Engineer: A phenylalanine on the target's first helix sits in the middle of this site, under a helix of our 71-residue minibinder. The target is an Orc1-like AAA ATPase domain-containing protein from Actinomycetes, possibly just one domain of it.

Target sequence: MGKSRLVQEFCDRSGVPYVVFQATRGRNAVAERADFAAALAQSPLSGADLVAGLQAADWNQALRSLAVAVPDDAPSTAVIDEVPWLVEQDGEFEGALQTVWDRHLSAKPVLLLLVGSDMSVMEALGPMAVRSSAGPRR

Starting binder: KKIRVRIKIRKSKNKKKISKKKKIRTYKVFKKHIKLLIKLAENLESDEPEKFKIYAGMGQLNILYPIEIEL

The two are predicted to dock like this:
Amino acid sequence: MGKSRLVQEFCDRSGVPYVVFQATRGRNAVAERADFAAALAQSPLSGADLVAGLQAADWNQALRSLAVAVPDDAPSTAVIDEVPWLVEQDGEFEGALQTVWDRHLSAKPVLLLLVGSDMSVMEALGPMAVRSSAGPRR
Amino acid sequence: KKIRVRIKIRKSKNKKKISKKKKIRTYKVFKKHIKLLIKLAENLESDEPEKFKIYAGMGQLNILYPIEIEL
């Protein structure tokens, strides 16, 4: 598909270390987080070894391991491809991402790309991205 | 083919102190990468129409750029 090709070409030409995680539609959340941890551990990110073998109990923990893996002092790129499948699998994914971004990733020189083809789900992420740490009311 | 870029400045409630020099350096990297991404998207060949959205966030900056691409 053109989306995956664009992401890979961008990362290859960016000149910085990167990780690309591609979600699988219909995969259970535990397996998805294991795939995410494997992508981090196999990546050229400077802290990849620090997170090797981590078994994340939830997406907060998994995303914090990304924050550990990315360097503090040099640019890097992290791509989460098909975010809608992650949202479908685990209703807490959005809140975990917002929390980890606000508390950890936002302090680092990391480019985070959130990619998805389910436009209604991606549109819903827009309000979360600009909301305070208080999160959505329910 | 449609490529829409919206520039939205996100105000952070947790204001961590990032030096002005570091922010300038990080912004240059961000700008370079967004320009590259847009250029690649404009030149991307696809056999079928495809619509997807990219949110791009850069740490150390208070900027979020939603990018929507339709091939």

How do they fit together?

Analyst: That residue is target Phe10, covered by binder His33, Leu36, Leu37 and Leu40. The binder's third strand also pairs with the target strand running from Val110 to Gly116. All structures and outcomes here are computed, not measured. Each variant is compared with the reference, the best design so far.

Engineer: Is binding lower or higher after Phe52His, in the binder's third strand?

Analyst: Lower, by prediction. Phe52 lies against target Lys3, Leu6 and Ser117. Histidine loses Leu6, and binder Glu50 loses its hydrogen bonds to the backbone of target Gly2 and Lys3. A smaller, more polar ring probably covers the leucine less well.

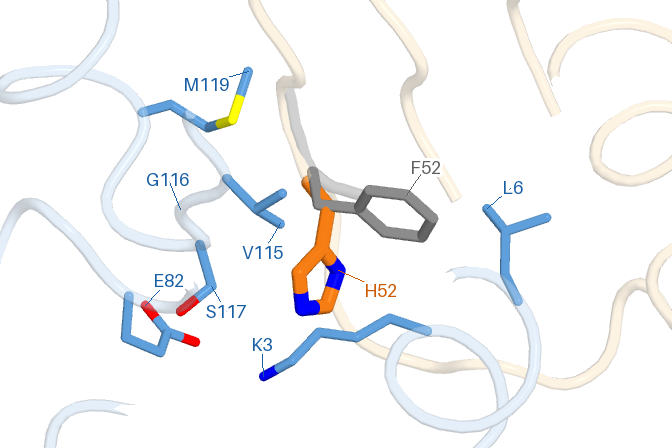
Phe52His beside target Lys3, Leu6 and Ser117, with the old side chain gray, the new one orange and target residues blue. Here and below, any dashes link polar atoms that lie close in one sampled model; the text goes by what most predictions agree on, which may be fewer bonds.

Engineer: How does Leu44Ile look, in the loop after the binder's helix?

Analyst: Unremarkable, with predicted binding about unchanged. Leucine touches target Gly2 and Arg5, while isoleucine reaches only Arg5. The glycine contact seems to matter little, and the reference stays.

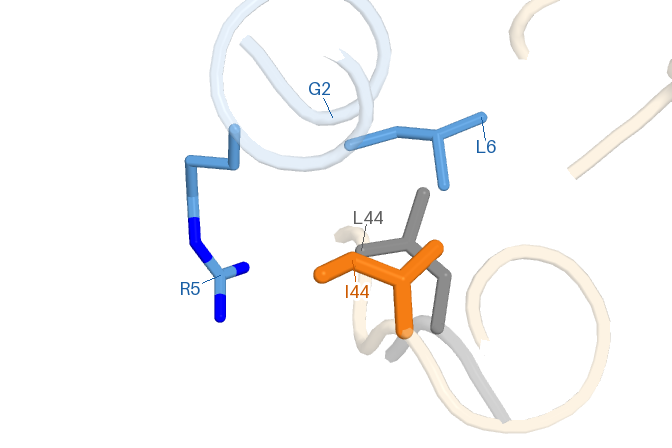
Leu44Ile with target Gly2, Arg5 and Leu6.

Engineer: What's the likely effect of Leu40Ile, within the helix?

Analyst: Likely no real change. Isoleucine keeps leucine's contacts with target Glu9, Phe10 and Arg13 and adds Leu6. Either branched hydrocarbon appears to fill this space adequately, so Leu40 stays.

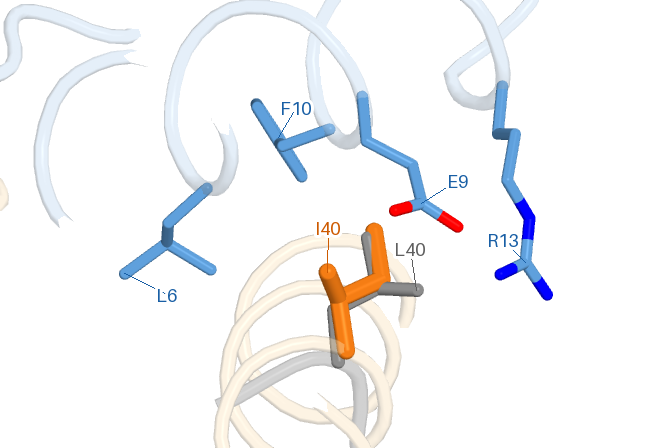
Leu40Ile with target Leu6, Glu9, Phe10 and Arg13.

Engineer: Which direction does affinity move with Phe52Tyr?

Analyst: Downward, in the model. The ring still meets target Lys3, Leu6 and Ser117, but binder Glu50 loses its bond to target Gly2, and binder Tyr55 comes off target Leu114. The added hydroxyl may be awkward to accommodate, though the ring's own contacts don't show why.

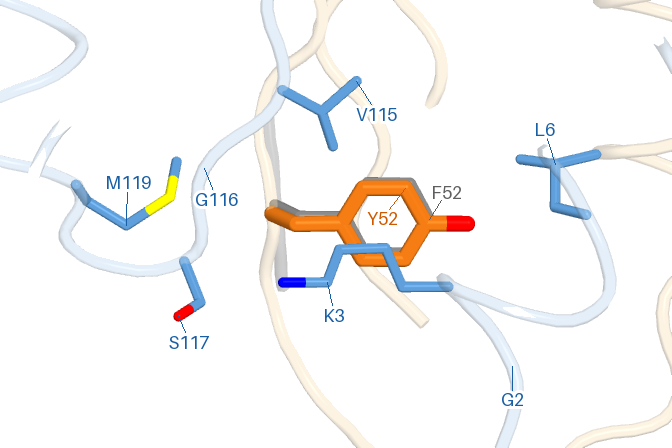
Phe52Tyr with target Gly2, Lys3, Leu6 and Ser117.

Engineer: Is binding lower or higher after Gly57Leu, farther along that strand?

Analyst: Predicted binding is higher. Glycine offers only a backbone hydrogen bond to target Leu112. Leucine keeps it and lays a side chain against target Trp101 and Leu114, while binder Ile18 gains contact with target Ala107. The gain plausibly comes from covering hydrophobic surface, and leucine also suits a strand better than flexible glycine does. This becomes the reference.

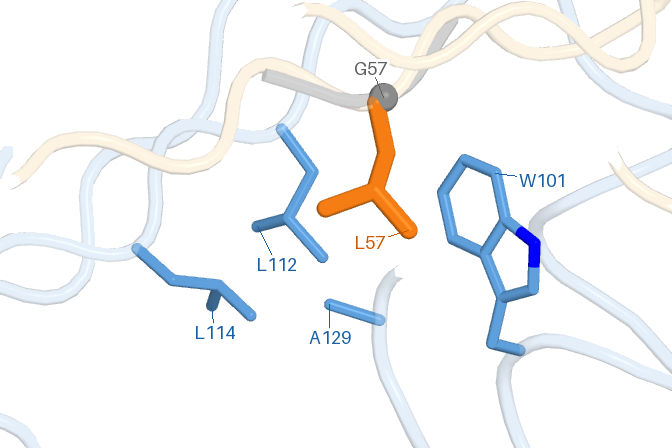
Gly57Leu with target Trp101, Leu112 and Leu114.

Engineer: How does Phe52Gln look on that new reference?

Analyst: Poor; modelled binding deteriorates. Where phenylalanine rests on target Lys3 and Leu6, glutamine only grazes Leu6 and nearby residues. Binder Leu44 and Glu50 both lose hold of target Gly2, and a new backbone bond from binder Gln60 to target Lys108 doesn't compensate. A flexible amide seems a weak substitute for a flat, nonpolar ring.

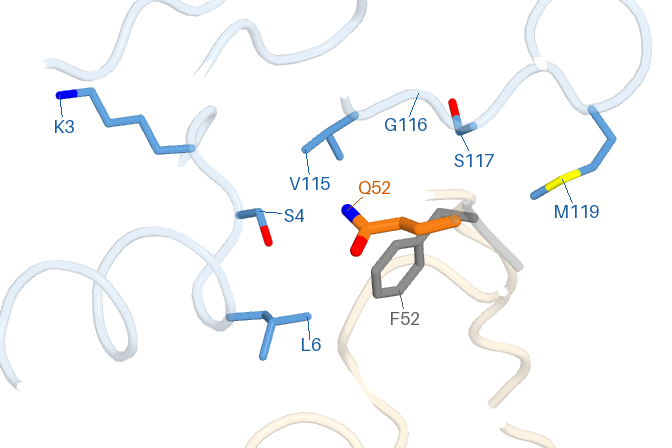
Phe52Gln with target Lys3, Ser4, Leu6, Val115 and Met119.

Engineer: What's the likely effect of Lys16Arg, in the loop before the helix?

Analyst: Probably no real change. Arginine keeps lysine's contact with target Ala107 and adds a salt bridge to Asp72. Charge pairs between loops often give little, because water competes for both partners. The swap isn't kept.

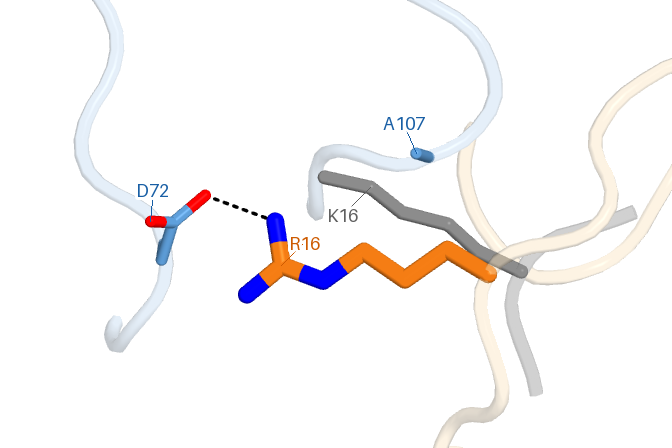
Lys16Arg with target Asp72 and Ala107.

Engineer: Which way does affinity move with Ile54Phe, in the third strand?

Analyst: Nowhere much; the prediction stays put. Both residues touch target Leu113 and Val115, and the ring also reaches Leu6 and Val7. Meanwhile binder Asn14 loses target Ala107. There is apparently room for a larger hydrophobe but no net reward, so Ile54 remains.

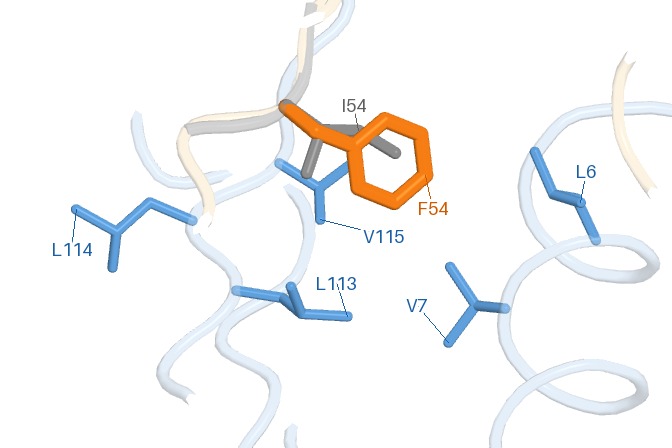
Ile54Phe with target Leu6, Val7, Leu113 and Val115.

Engineer: Is binding lower or higher after Lys53Ile, next door?

Analyst: Higher, as computed. Isoleucine retains the backbone bond to target Gly116 and the contacts with Met119 and Met122. It gives up lysine's salt bridge to Glu123, and binder Tyr55 loses target Leu114 and Gly126. The contacts alone don't explain a gain. My inference is that a nonpolar, beta-branched residue suits both the methionines and the strand conformation. The reference now carries Gly57Leu/Lys53Ile.

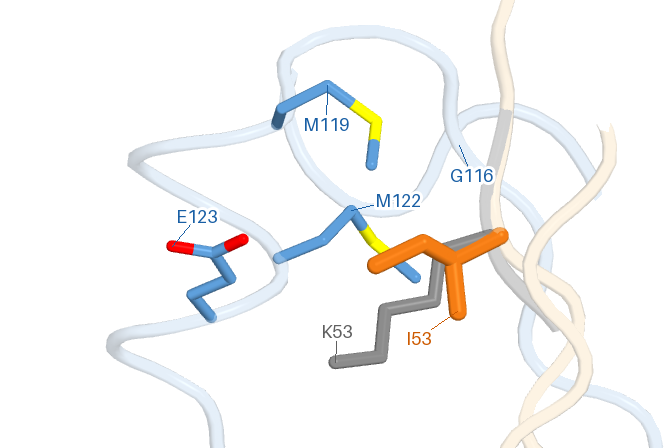
Lys53Ile with target Gly116, Met119, Met122 and Glu123.

Engineer: How does Phe30Leu look, in the binder's helix?

Analyst: Very poor; predicted binding deteriorates sharply. Phenylalanine spans target Pro75, Pro109, Val110 and Leu111, and leucine no longer reaches Pro75. Binder Asn14, Lys16 and Thr26 also lose contacts, with target Arg103, Ala107 and Pro109 respectively. The full ring probably seats this end of the binder.

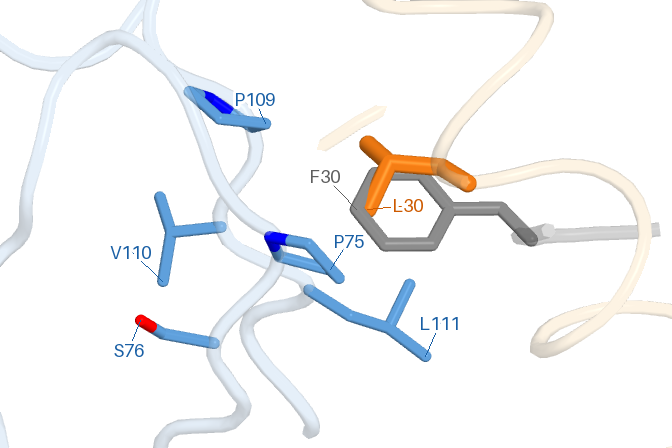
Phe30Leu with target Pro75, Pro109, Val110 and Leu111.

Engineer: What's the likely effect of Leu40Ala?

Analyst: Likely a large loss in binding. In the reference, Leu40 nestles among target Leu6, Glu9, Phe10 and Arg13. With alanine the binder can't be placed reliably, so there are no new contacts to read. A methyl group is presumably too small for a space that leucine or isoleucine fills.

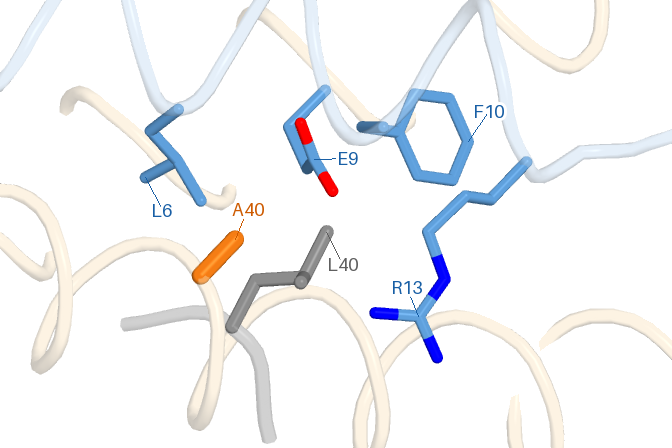
Leu40Ala laid onto the reference pose, with target Leu6, Glu9, Phe10 and Arg13.

Engineer: Which direction does affinity take with Leu36Lys, a helical turn earlier?

Analyst: Steeply downward, the model says. Leucine lies against target Phe10 and Arg13. Lysine instead hydrogen-bonds to the backbone of Ser14, and the binder shifts, parting its Leu37 from target Leu113 and its Leu40 from target Leu6. Uncovering the ring and bringing positive charge near Arg13 could both contribute.

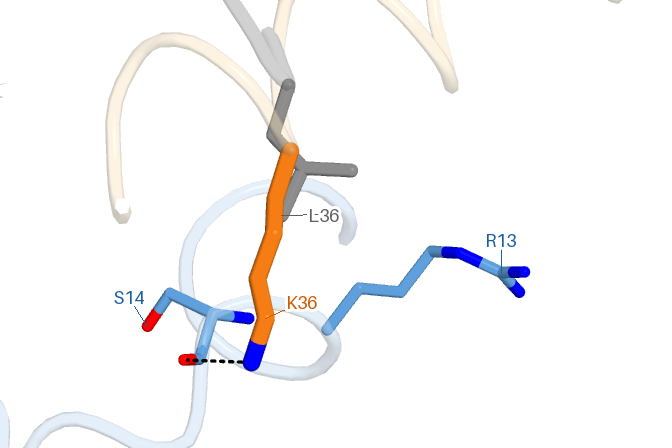
Leu36Lys with target Arg13 and Ser14, the old binder laid onto the new pose.

Engineer: Is binding lower or higher after Lys51Met, early in the third strand?

Analyst: Much lower, by prediction. Lysine rests on target Met119, whereas methionine only brushes it and Ser117. Binder Leu37 gains target Leu6, but binder Lys13, Asn14 and Glu50 lose their links to target Asp102, Arg103 and Gly2. These scattered changes don't readily explain so large a drop.

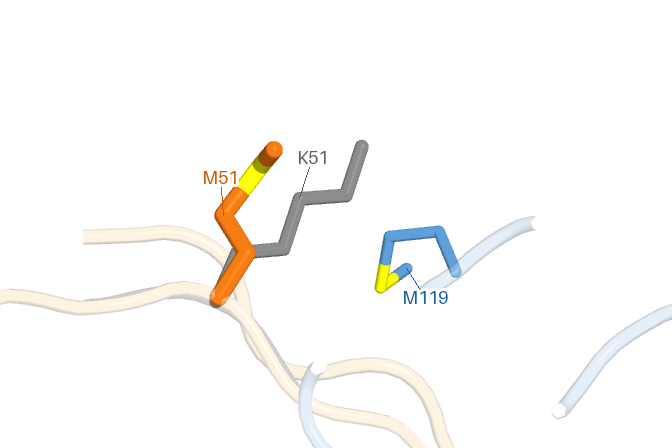
Lys51Met with target Met119.

Engineer: How does Phe52Asp look?

Analyst: Very poor, with a large predicted loss. Phenylalanine's fit against target Lys3, Leu6 and Ser117 gives way to a complex with no dependable arrangement. Aspartate might seem a partner for Lys3, but it is short and costly to take out of water. As with histidine, tyrosine and glutamine, added polarity appears unwelcome here.

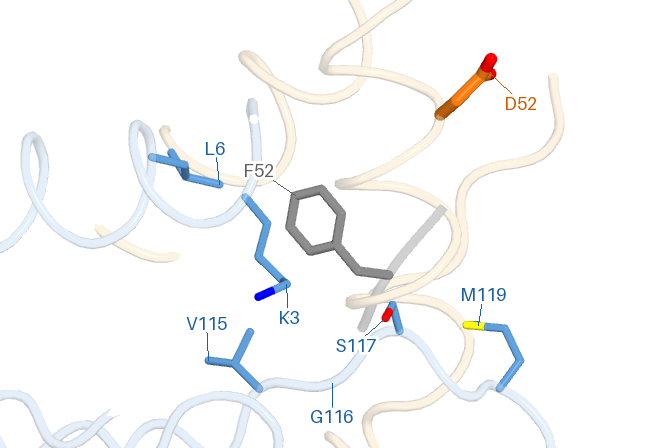
Phe52Asp laid onto the reference pose, with target Lys3, Leu6 and Ser117.

Engineer: What's the likely effect of Gln60Glu, in the loop after that strand?

Analyst: Likely little or none. Glutamate keeps the backbone bond to target Ser106 and the contacts with Lys108 and Pro109, losing glutamine's hydrogen bond to the Ala107 backbone. That bond looks dispensable, but nothing is gained, and Gln60 stays.

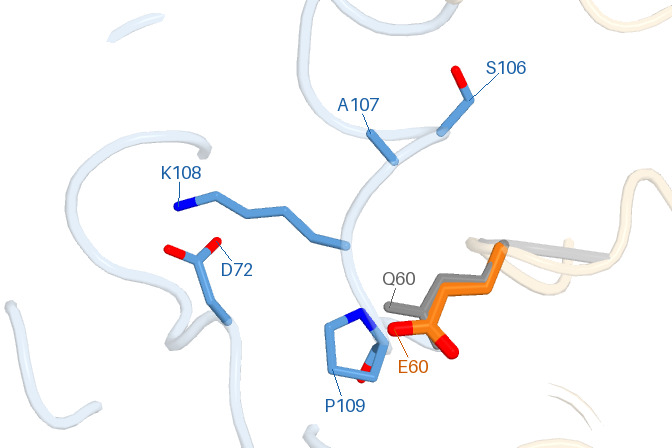
Gln60Glu with target Ser106, Ala107, Lys108 and Pro109.

Engineer: Where does affinity go with Leu40Gln?

Analyst: Far downward, as modelled. Leucine's seat among target Leu6, Glu9, Phe10 and Arg13 is replaced by no trustworthy binding position. Glutamine has roughly the bulk of leucine, so together with alanine and isoleucine it suggests that this spot needs both size and nonpolar character.

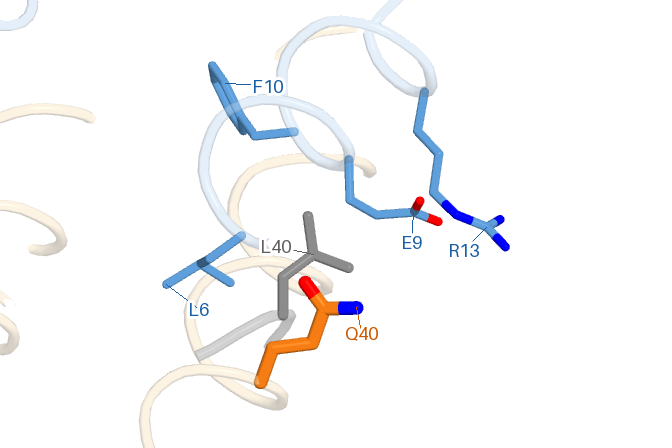
Leu40Gln with target Leu6, Glu9, Phe10 and Arg13.

Engineer: Is binding lower or higher after Phe30Asn?

Analyst: Predicted binding is far lower. The ring that bridges target Pro75, Pro109, Val110 and Leu111 is gone, and the model can't settle on a placement. Asparagine is small and polar, and since leucine also falls short, this patch seems to need a broad hydrophobic face.

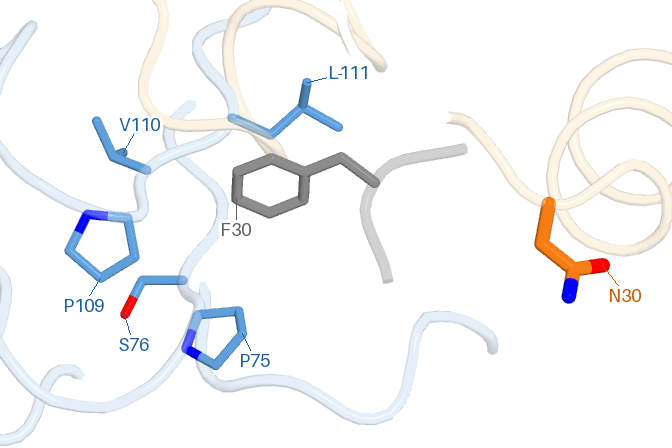
Phe30Asn laid onto the reference pose, with target Pro75, Pro109, Val110 and Leu111.

Engineer: How does Leu64Val look, in the binder's fourth strand?

Analyst: Unremarkable; computed binding is about the same. Leucine has no consistent contact with the target, while valine touches its Pro127. That contact is probably too peripheral to matter, and the swap isn't carried forward.

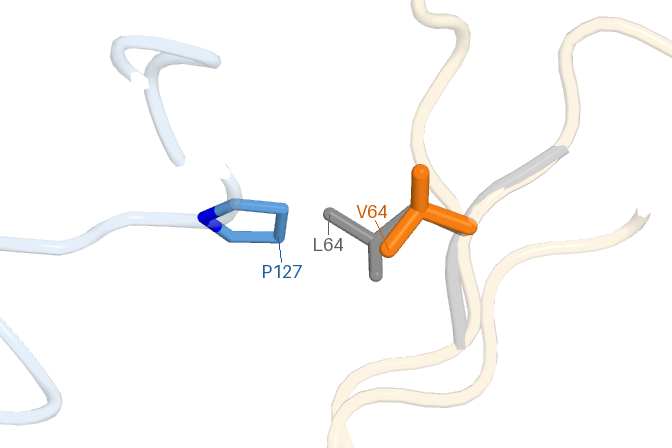
Leu64Val with target Pro127.

Engineer: Which design comes out best overall?

Analyst: The one carrying Lys53Ile/Gly57Leu. It is predicted to bind far better than the start, with a confidently modelled interface.

Final binder: KKIRVRIKIRKSKNKKKISKKKKIRTYKVFKKHIKLLIKLAENLESDEPEKFIIYALMGQLNILYPIEIEL

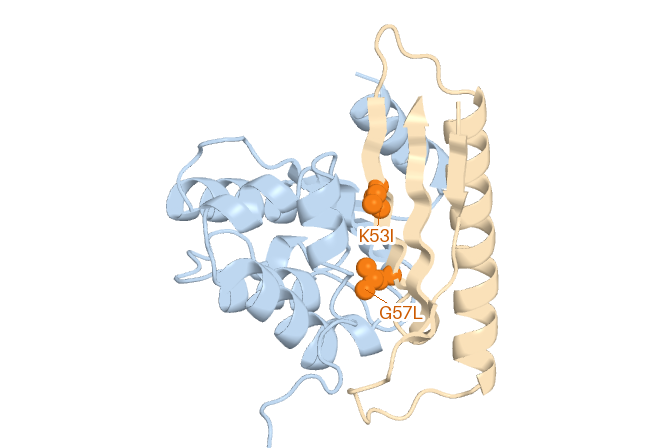
The whole final complex, with the target pale blue, the binder pale orange and the changed side chains, Ile53 and Leu57, as orange spheres.

Engineer: So what does this target want from a binder?

Analyst: The predictions favor a paired strand and a helix, both presenting hydrophobic side chains. On the binder's strand, they favor keeping the backbone bonds, with isoleucine at 53 against target Met119 and Met122, and leucine at 57 against target Trp101 and Leu114. Position 52 does best with phenylalanine beside target Leu6, while 54 accepts isoleucine or phenylalanine. On the helix, they favor phenylalanine at 30 for target Pro75 and Pro109, and leucine at 36 and leucine or isoleucine at 40 around target Phe10.

They argue against smaller or more polar residues at 30, 40 and 52, and against lysine at 36. Nonpolar swaps don't help everywhere, since lysine at 51 is strongly preferred to methionine. An extra salt bridge at 16 or a light contact at 64 brings no predicted benefit.